Designing an antibody against a carboxypeptidase-like regulatory domain-containing protein

The target is a carboxypeptidase-like regulatory domain-containing protein from Algoriphagus, or possibly one domain of it: MDKPTATPIVRGQIINKDASPIIGATVIVEGTTTGTVSDANGFFELDLSLFTKKGVTLMLHYIGKETKSVDLKIIDLPKSLGQIKLKDALLK
The starting antibody, heavy chain then light chain, with residues counted straight along each chain: VH: QVQLVQSGAEVKKPGASVKLSCKASGFIFTNYAISWVRQAPGQGLEWMGEIITIIDSANYAQKFQGRVTITADTSTSTAYMELSSLRSEDTAVYYCARVPIGNLQSRSSLNKDIFDSWGQGTLVTVSS VL: DIQMTQSPSSLSASVGDKVTITCHASQGIYNALAWYQQKPGKAPKPLIYATSKLQSGVPSRFSGGGSGADYTLTISSLQPEDFATYYCQQRGDSPYTFGQGTKVEIK

Predicted structure:
């Protein structure tokens, strides 16, 4: 069934607005327990080989930050999202 | 030291609702999803739904959609499951269980995608 | 929903026997399969995740295998404490359904 292909991995670096890394940010596939956390340099890597749907939504979460959603097509993986800036959450 | 302690047994009439609690201790609550699994007498295990604690997002099996609500209170490390419009076939032991939130596939995956700790179960009896 | 069918529904075995339980998924689940052991009156206990990876503290006589839609749990030499009901669970797609269970009894 499965052919040898590049592993459908998504990568990125989660940063503050001043470009400093955000350590321990949660990256999770919406509606699932599939996820990871950013490392000491803000990098994450998530293997999406279990997903057969055409697309998934990543949720990037960190306390005090506005949660960010990123829509992905599985066919476009492997892919780097580059640097992803999280905005401070608005307190109302 | 990891514990999930559930609320006590309930006896309900058809048409009522029940709300069960599952208090977690000994681990970082937001590192885990909490699922609810039930087991009717003499029957197998049935997955009902889960709460992804860190993002406060619940998923439900379609069979229970519209009747079940799963929530969590991170300040008390407690998950809840409410089941409405109870019927006699809802008589079961209801378990909460945790699963790590993490990567299922990687060269060095630490994500163990299994219910690695379970509550003691709560019997809910629905009878007229 | 992915239907999980275990086989057999029950079996009788003696201490020392090799026991194999199978689990069939109604579609491929990409090795996202867990096994649990349950004794009467107790919550299930985790055995194996990701098809073949042993949960911490599980004896090495337990092993898992399979791929695609077909998976197995093997107990290489049955011990007295292994008489229980065993469940598979697929974790490939929500809802994360269980098999109907396999009861392993003393012959």
């Amino acid at each position: 069934m499965d052919k040898p292909t590049a592993t459908p991995i998504v990568r990125g670096q989660i940063i503050n607005k001043d470009a400093s890394p955000i350590i321990g940010a949660t990256v999770i596939v919406e509606g699932t327990t599939t996820g990871t956390v950013s490392d000491a340099n803000g990098f994450f890597e998530l293997d999406l080989s279990l997903f057969t749907k055409k697309g998934v939504t990543l949720m990037l979460h960190y306390i005090g930050k506005e949660t960010k959603s990123v829509d992905l097509k599985i066919i476009d993986l492997p892919k780097s999202l580059g640097q992803i800036k999280l905005k401070d959450a608005l307190l109302k | 030291q990891v514990q999930l302690v559930q609320s006590g047994a309930e006896v309900k009439k058809p048409g009522a609702s029940v709300k069960l609690s599952c208090k977690a201790s000994g681990f970082i609550f937001t590192n885990y999803a909490i699922s609810w699994v039930r087991q009717a007498p003499g029957q197998g295990l049935e997955w009902m739904g889960e709460i992804i604690t860190i993002i406060d997002s619940a998923n439900y099996a379609q069979k229970f959609q519209g009747r079940v609500t799963i929530t969590a209170d991170t300040s008390t490390s407690t998950a809840y499951m409410e089941l409405s419009s109870l019927r006699s076939e809802d008589t079961a032991v209801y378990y909460c269980a945790r699963v790590p939130i993490g990567n299922l596939q990687s060269r060095s995956s630490l994500n163990k995608d299994i219910f690695d700790s379970w509550g003691q179960g709560t019997l809910v009896t629905v009878s007229s | 929903d992915i239907q999980m069918t275990q086989s057999p529904s029950s079996l009788s075995a003696s201490v020392g026997d090799k026991v194999t339980i199978t689990c069939h998924a109604s579609q491929g689940i990409y090795n996202a399969l867990a096994w649990y052991q349950q004794k009467p009156g107790k919550a299930p206990k985790p055995l194996i995740y990701a098809t073949s990876k042993l949960q911490s503290g599980v004896p090495s006589r337990f092993s898992g295998g399979g791929s695609g839609a077909d998976y197995t749990l093997t107990i290489s030499s049955l011990q007295p404490e292994d008489f229980a009901t065993y469940y598979c669970q697929q974790r490939g797609d929500s809802p994360y359904t269980f098999g109907q269970g396999t009861k392993v009894e003393i012959k």
Every structure and every effect on binding described here is computed, and none has been measured.

1. The starting antibody is the first reference. What happens when heavy-chain D113G, in the third heavy-chain loop (CDR-H3), is combined with light-chain Y96H, in the third light-chain loop (CDR-L3)? The candidate is predicted to impair binding, so the reference stays. In the reference, heavy-chain D113 lightly touches target T33, and light-chain Y96 lightly touches target G31 and T32. The altered antibody cannot be placed reliably, so its new contacts are unknown. Glycine has no side chain to offer T33, which may be part of the cost, but the two substitutions are not separated.

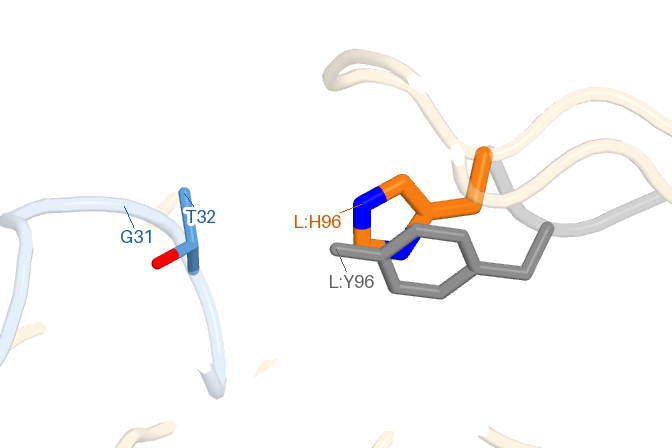
Light-chain Y96H beside target G31 and T32, with the old side chain in gray, the new one in orange and the target's residues in blue. Each close-up shows one of several predicted models, with close polar atoms joined by dashes; a bond that most other predictions lack is treated as absent in the text.

2. Does CDR-H3 tolerate a more polar pair, heavy-chain I101H with heavy-chain D113Q? This candidate, too, is predicted to impair binding, and the reference is kept. Before the change, heavy-chain I101 packs against target I28, one greasy side chain on another, while D113 only brushes target T33. Afterwards the model gives no placement that can be trusted. A likely reason is that histidine, being more polar than isoleucine, is a poorer partner for I28. The share owed to D113Q cannot be told.

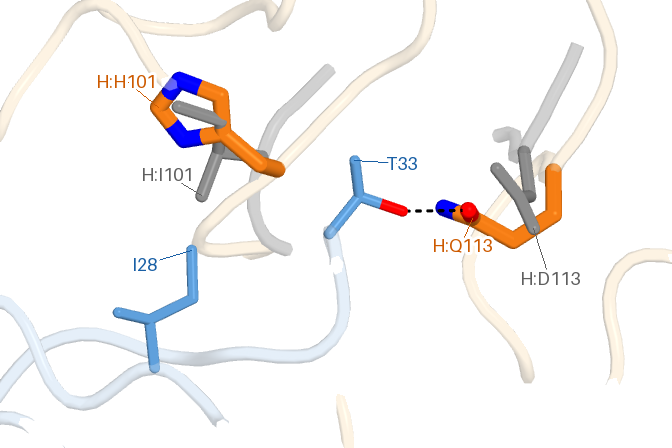
Heavy-chain I101H and D113Q, with target I28 and T33.

3. What if a glycine in CDR-H3 gains a side chain, through heavy-chain G102N, while heavy-chain Q105S shortens another residue of the same loop? Binding is predicted to be impaired, and the reference does not change. Heavy-chain G102 has been joined to target T33 by a hydrogen bond running from backbone to backbone; Q105 has no lasting contact with the target. The new loop has no dependable predicted position. Perhaps the bulk of asparagine disturbs the close approach that glycine allows, although the paired substitution leaves this open.

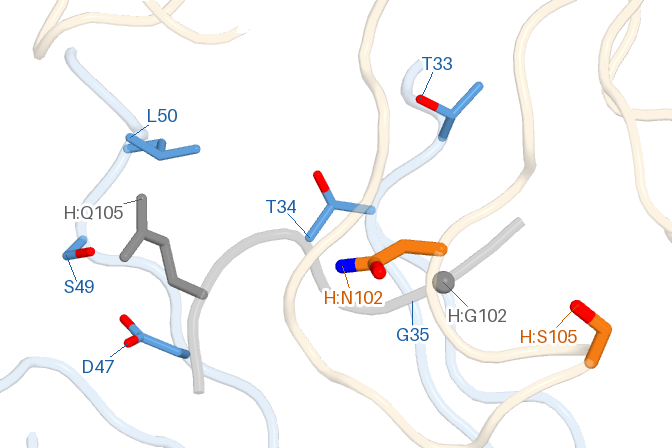
Heavy-chain G102N and Q105S, with target T33, T34, G35, D47, S49 and L50.

4. Would larger, greasier side chains serve CDR-H3 better, with heavy-chain I101F and heavy-chain G102I side by side? The candidate is predicted to impair binding severely, so the reference remains in place. It replaces the isoleucine that packs on target I28 and the glycine whose backbone bonds to that of target T33. No reliable arrangement emerges for either new residue. Since both substitutions add bulk at close contacts, crowding is a reasonable suspicion. Greasiness alone evidently does not rescue the pair, but neither residue can be singled out.

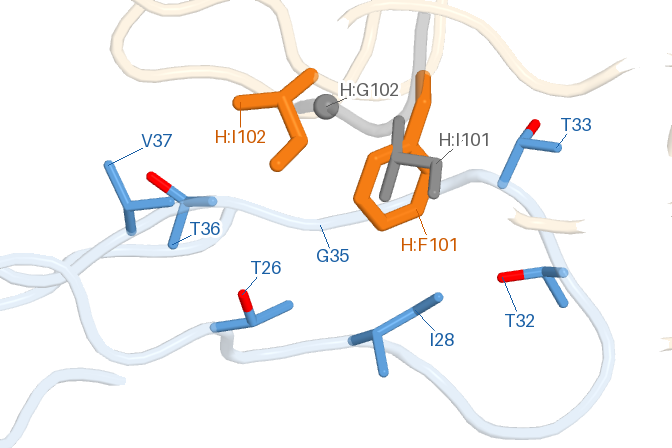
Heavy-chain I101F and G102I, with target T26, I28, T32, T33, G35, T36 and V37.

5. How does the interface respond to heavy-chain I54N in the second heavy-chain loop (CDR-H2), together with heavy-chain N103R in CDR-H3? Very badly: binding is predicted to be greatly impaired, and the reference holds. In it, heavy-chain I54 packs on target T26, and the backbone of heavy-chain N103 pairs with the backbone of target G35. What replaces those contacts cannot be read with confidence. Asparagine offers less greasy surface than isoleucine, which may weaken the packing on T26; the long, charged arginine could matter as much.

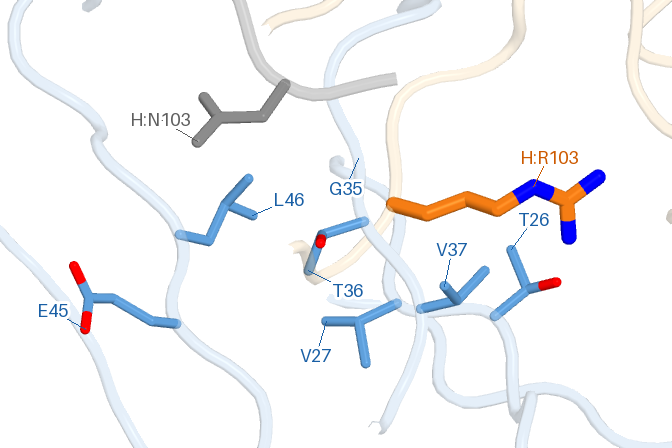
Heavy-chain N103R laid onto the reference's pose, with target T26, V27, G35, T36, V37, E45 and L46.

6. Can two conservative substitutions, heavy-chain L104I in CDR-H3 and light-chain D93E in CDR-L3, shift the balance? They are predicted to leave binding about the same, and the reference is retained. Heavy-chain L104 has no steady contact at first, whereas I104 grazes target G35, T36 and E45. Light-chain D93 brushes target K53; E93 does likewise and also reaches T52. Meanwhile heavy-chain R107 loses its salt bridge with target E45. The small gains may offset that loss, since both new side chains keep the character of the old ones.

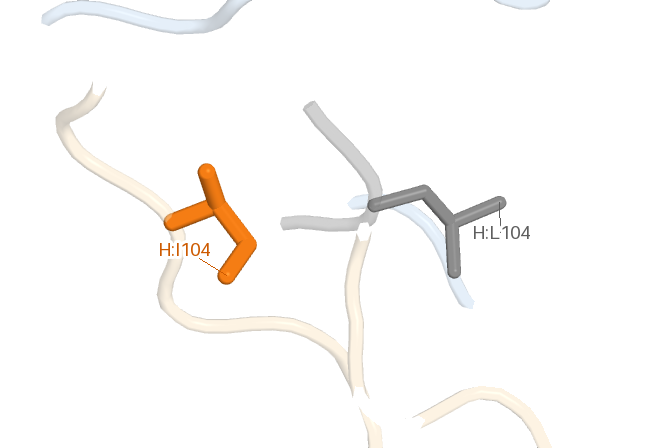
Heavy-chain L104I, with the old binder laid onto the new pose and no target residue close enough to be drawn.

7. What should be expected of heavy-chain S106N in CDR-H3 and light-chain I29V in the first light-chain loop (CDR-L1)? Binding is predicted to stay about level, and the reference carries on unchanged. Neither original residue has a steady contact with the target, and neither replacement acquires one. The simplest inference is that modest changes in size matter little where the side chain does not meet the target. Such positions leave room for variation, though this pair alone does not show how much.

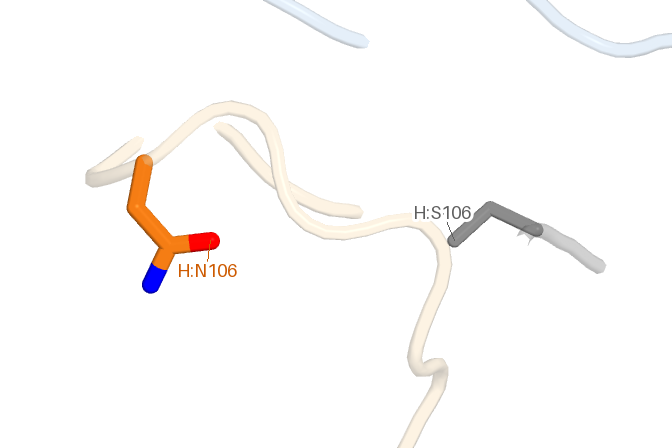
Heavy-chain S106N, with the old binder laid onto the new pose and no target residue close enough to be drawn.

8. Is there a place for a positive charge in CDR-H3 and an aromatic ring in CDR-L3, by way of heavy-chain Q105K and light-chain D93Y? The candidate is predicted to impair binding by a wide margin; the reference survives. Heavy-chain Q105 makes no lasting contact beforehand, and light-chain D93 only skims target K53. The altered antibody has no trustworthy placement, so these slight contacts do not account for so large a drop. One possible factor is that tyrosine removes a negative charge near the positively charged K53.

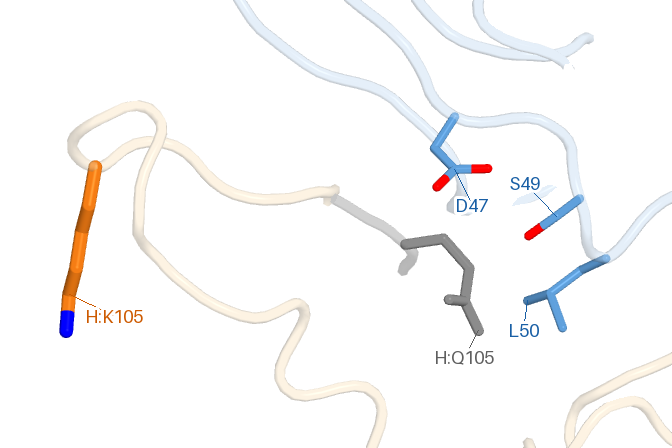
Heavy-chain Q105K laid onto the reference's pose, with target D47, S49 and L50.

9. Suppose heavy-chain N103T enters CDR-H3 while light-chain Y30M enters CDR-L1: does the exchange pay? It is predicted to make no real difference, and the reference is not replaced. Heavy-chain N103 gives up its backbone-to-backbone bond with target G35, but T103 packs on target V37. On the light chain, Y30 packs on target T52, and M30 covers both L50 and T52. The added packing plausibly compensates for the lost hydrogen bond, leaving the sum nearly even.

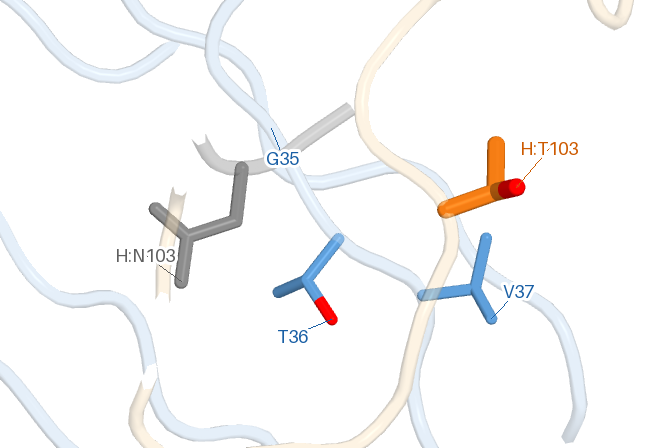
Heavy-chain N103T, with the old binder laid onto the new pose and target G35, T36 and V37 drawn.

10. If CDR-H2 takes heavy-chain I52L and CDR-L3 takes light-chain Y96S, which way does the prediction lean? Neither way: binding is predicted to be about unchanged, and the reference continues. Heavy-chain I52 lightly touches target I28, T32 and T33, while L52 packs more firmly on I28 and T32. Light-chain Y96 has light contact with target G31 and T32, which the smaller serine loses. Heavy-chain V99 also begins to pack on target T33. The heavy-chain gains may balance what the light chain gives up.

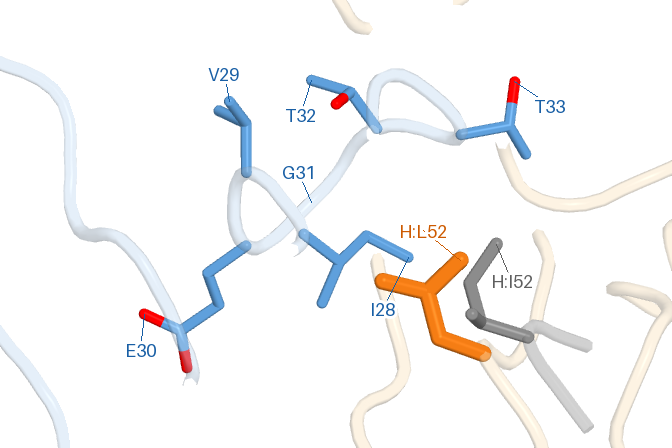
Heavy-chain I52L, with target I28, V29, E30, G31, T32 and T33.

11. Now the same two loops that greet the target from either chain, CDR-H2 and CDR-L1, receive heavy-chain I52V and light-chain Y30K. What follows? This candidate is predicted to improve binding, and both substitutions pass into the new reference. Heavy-chain V52 still skims target I28 and T32 but no longer T33. Light-chain K30 keeps the packing on target T52, adds L50, and its side chain forms hydrogen bonds to the backbone of S49 and F51. Those polar contacts are the likelier source of the gain, though I52V has not been tested apart from them.

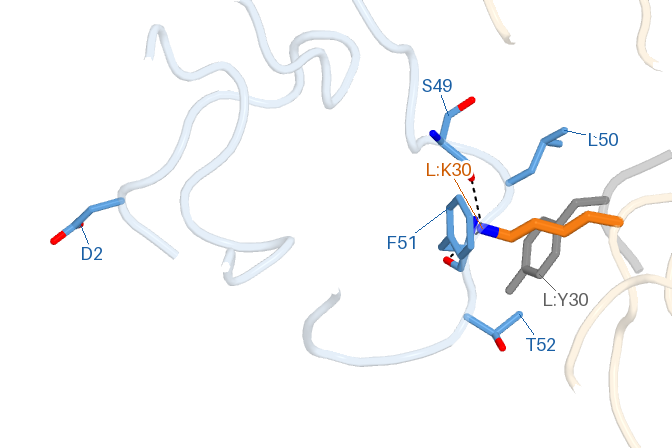
Light-chain Y30K, with target D2, S49, L50, F51 and T52.

12. What becomes of the reference when heavy-chain N103G strips a side chain from CDR-H3 and light-chain A32V enlarges one in CDR-L1? Binding is predicted to improve greatly, and the candidate becomes the reference. The whole pose shifts. Heavy-chain G103 loses the backbone bond to target G35 and merely grazes G35, T36 and V37, while light-chain V32 newly packs on L50. Heavy-chain V52 now packs on I28 and L104 on T26, and light-chain R91 bonds to T33. In return, the I54 backbone bond to H61, the R107 salt bridge with E45 and the K30 bond to the F51 backbone disappear. Valine's extra greasy surface against L50 may help, but the gain belongs to the pair.

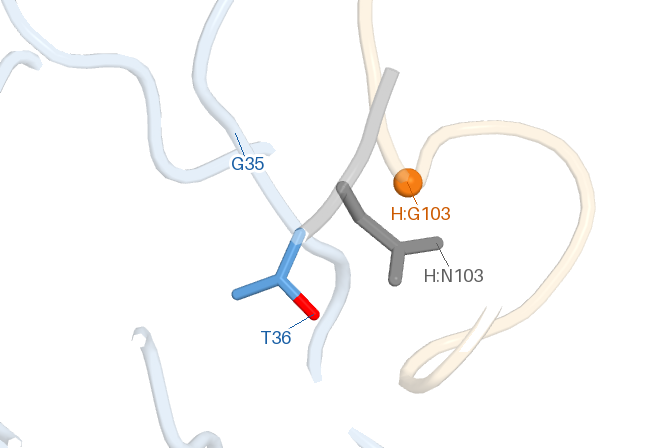
Heavy-chain N103G, with target G35 and T36.

13. Could heavy-chain I101V, a slight trim in CDR-H3, work alongside light-chain G92Q, which gives CDR-L3 a polar side chain? The pair is predicted to improve binding and is carried forward as the reference. Heavy-chain V101 holds its packing on target I28 and adds T33; light-chain Q92 bonds through its side chain to the backbone of L50. Heavy-chain R107 gains a bond to the V37 backbone, and light-chain K30 packs on T52 once more. Lost are V52's packing on I28, N59's bond to the G31 backbone and R91's bond to T33. Q92's polar side chain, where glycine had none, plausibly contributes, but the substitutions remain untested singly.

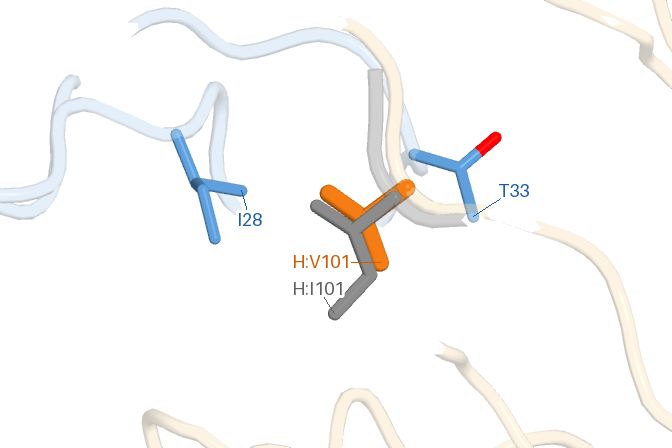
Heavy-chain I101V, with target I28 and T33.

14. Does a positive charge in CDR-H2, from heavy-chain S57K, change matters when light-chain T51A is made in the second light-chain loop (CDR-L2)? Binding is predicted to remain much the same, so the reference stands. Heavy-chain S57 only skims target E30, whereas K57 packs on it and forms a salt bridge, a sensible match of opposite charges. Light-chain position 51 has no steady contact before or after. The contacts therefore look better than the outcome, and they do not explain why the new salt bridge brings no clear benefit.

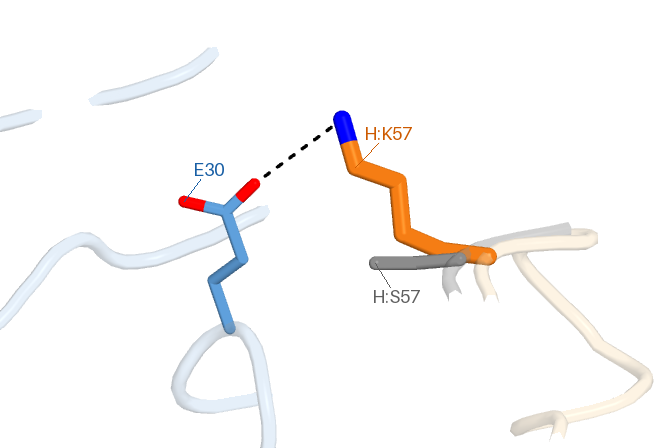
Heavy-chain S57K, with target E30.

15. How much does side-chain length count in heavy-chain L104V, in CDR-H3, when light-chain R91K, in CDR-L3, keeps its positive charge? The candidate is predicted to impair binding, and the reference is undisturbed. In the shifted pose heavy-chain L104 packs on target T26; V104 instead just grazes V37. Light-chain R91 and K91 both touch T33 lightly. The backbone bond between heavy-chain G102 and target G35 also goes, as does R107's bond to the V37 backbone. Shorter valine probably fills the space by T26 less well, though R91K could still contribute.

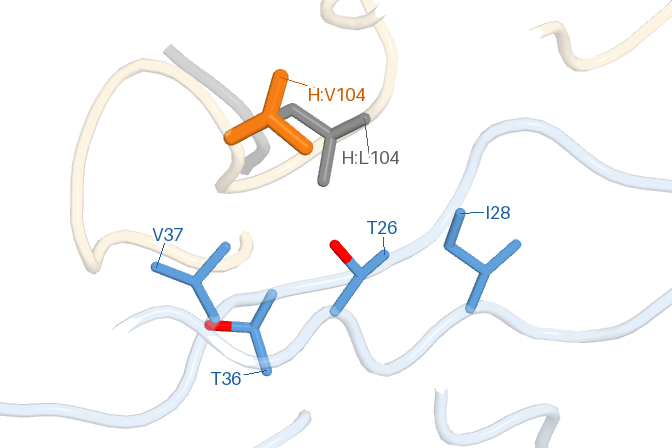
Heavy-chain L104V, with target T26, I28, T36 and V37.

16. What if CDR-H3 trades a greasy residue for a polar one, and a polar one for an aromatic one, in heavy-chain V101N and heavy-chain N111Y? Binding is predicted to suffer a large loss, and the reference is kept. Heavy-chain V101 packs on target I28 and T33, but N101 retains only I28. Heavy-chain N111 lightly touches T33 and T34; Y111 has no steady contact. The R107 bond to the V37 backbone vanishes as well. Asparagine's polarity probably suits I28 less well than valine does, while N111Y may add to the damage.

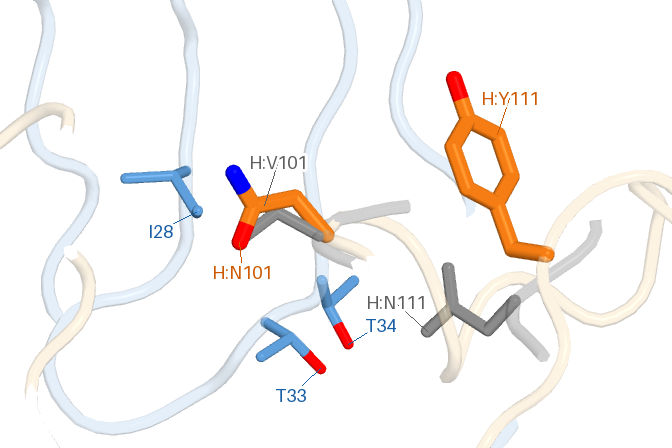
Heavy-chain V101N and N111Y, with target I28, T33 and T34.

17. Would a large aromatic residue in CDR-H2, heavy-chain N59Y, together with a greasy one in CDR-H3, heavy-chain N111I, strengthen the interface? The prediction is that they impair binding, which leaves the reference in force. Yet heavy-chain Y59 makes more contact than N59 did: from a light touch on target G31, it moves to packing on E30 and G31, with a side-chain bond to the G31 backbone. Heavy-chain I111 trades light contact with T33 and T34 for a graze against L50. Losing asparagine's polar side chain near those threonines may hurt, but the contacts do not settle the matter.

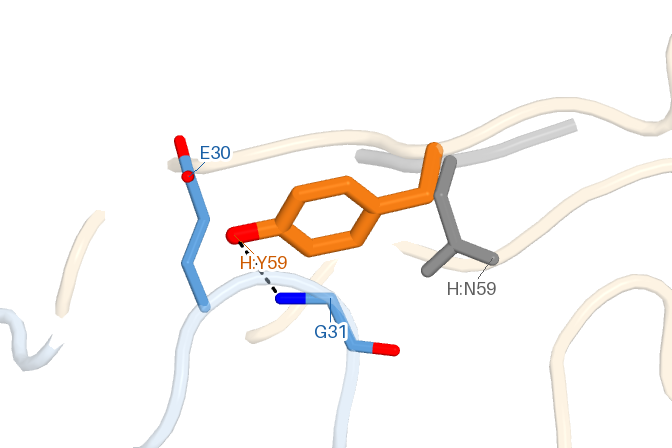
Heavy-chain N59Y, with target E30 and G31.

18. Can a charge be reversed in CDR-H3 by heavy-chain D113R while light-chain D93E preserves one in CDR-L3? It can, with binding predicted to hold about steady, and the reference is not displaced. In the current pose heavy-chain D113 forms a hydrogen bond to target T33; R113 forms one to T34 instead. Light-chain D93 lightly touches T52 and K53, and E93 keeps only K53. Exchanging one threonine partner for another may explain the even result, since both D113 and R113 are polar enough to form such a bond.

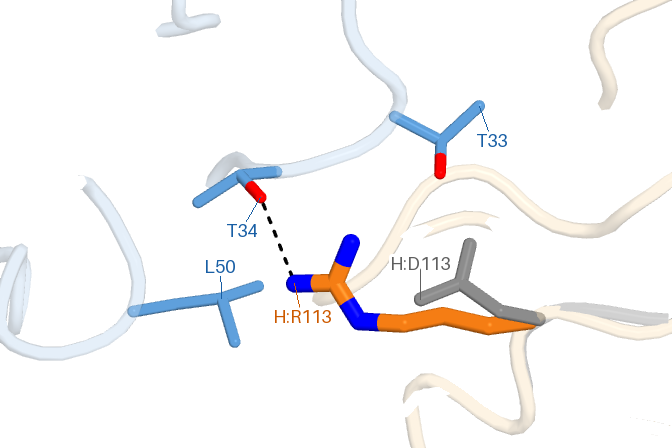
Heavy-chain D113R, with target T33, T34 and L50.

The best design overall is the reference that emerged from heavy-chain I101V with light-chain G92Q. It also carries heavy-chain I52V and N103G and light-chain Y30K and A32V, and it is predicted to bind far better than the starting antibody: VH: QVQLVQSGAEVKKPGASVKLSCKASGFIFTNYAISWVRQAPGQGLEWMGEIVTIIDSANYAQKFQGRVTITADTSTSTAYMELSSLRSEDTAVYYCARVPVGGLQSRSSLNKDIFDSWGQGTLVTVSS VL: DIQMTQSPSSLSASVGDKVTITCHASQGIKNVLAWYQQKPGKAPKPLIYATSKLQSGVPSRFSGGGSGADYTLTISSLQPEDFATYYCQQRQDSPYTFGQGTKVEIK

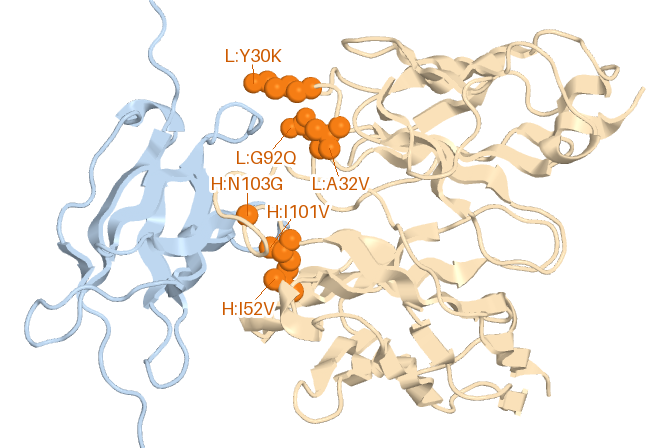
The whole final complex, with the target in pale blue, the binder in pale orange and the side chains that differ from the start as orange spheres.

What does this target want from a binder? The predictions favor a greasy heavy-chain patch against T26, I28, M59 and H61. Heavy-chain I54 and I55 supply part of it, and I54N belongs to a pair that fares very badly. At heavy-chain 101, a compact greasy residue looks best: valine appears in an improved design, while histidine, asparagine and phenylalanine all appear in losing pairs. At 104, leucine is favored once the pose has shifted and it packs on T26; before that, isoleucine makes no clear difference.

The neighboring stretch from T33 to V37 calls for a close-fitting CDR-H3. Glycine at heavy-chain 102 is worth keeping, since both larger replacements accompany losses. Glycine at 103 belongs to the largest gain, threonine there is neutral, and arginine comes with a severe loss. Asparagine at 111 also seems worth preserving, while 113 accepts aspartate or arginine in the final pose, both able to bond to a threonine.

For the light chain, the region from S49 to K53 favors side chains that combine reach with polarity. Lysine at position 30 packs on L50 and T52 and bonds to the S49 backbone, valine at 32 adds greasy contact with L50, and glutamine at 92 bonds to the L50 backbone. Near K53, an acidic residue at 93 is the safer choice.

The things to avoid are polar replacements in the greasy patch, bulk at heavy-chain 102 and the assumption that more contacts mean stronger binding: S57K and N59Y both add contacts without a predicted gain. Because every candidate combines two substitutions, these remain leanings, and single substitutions would be the way to test them.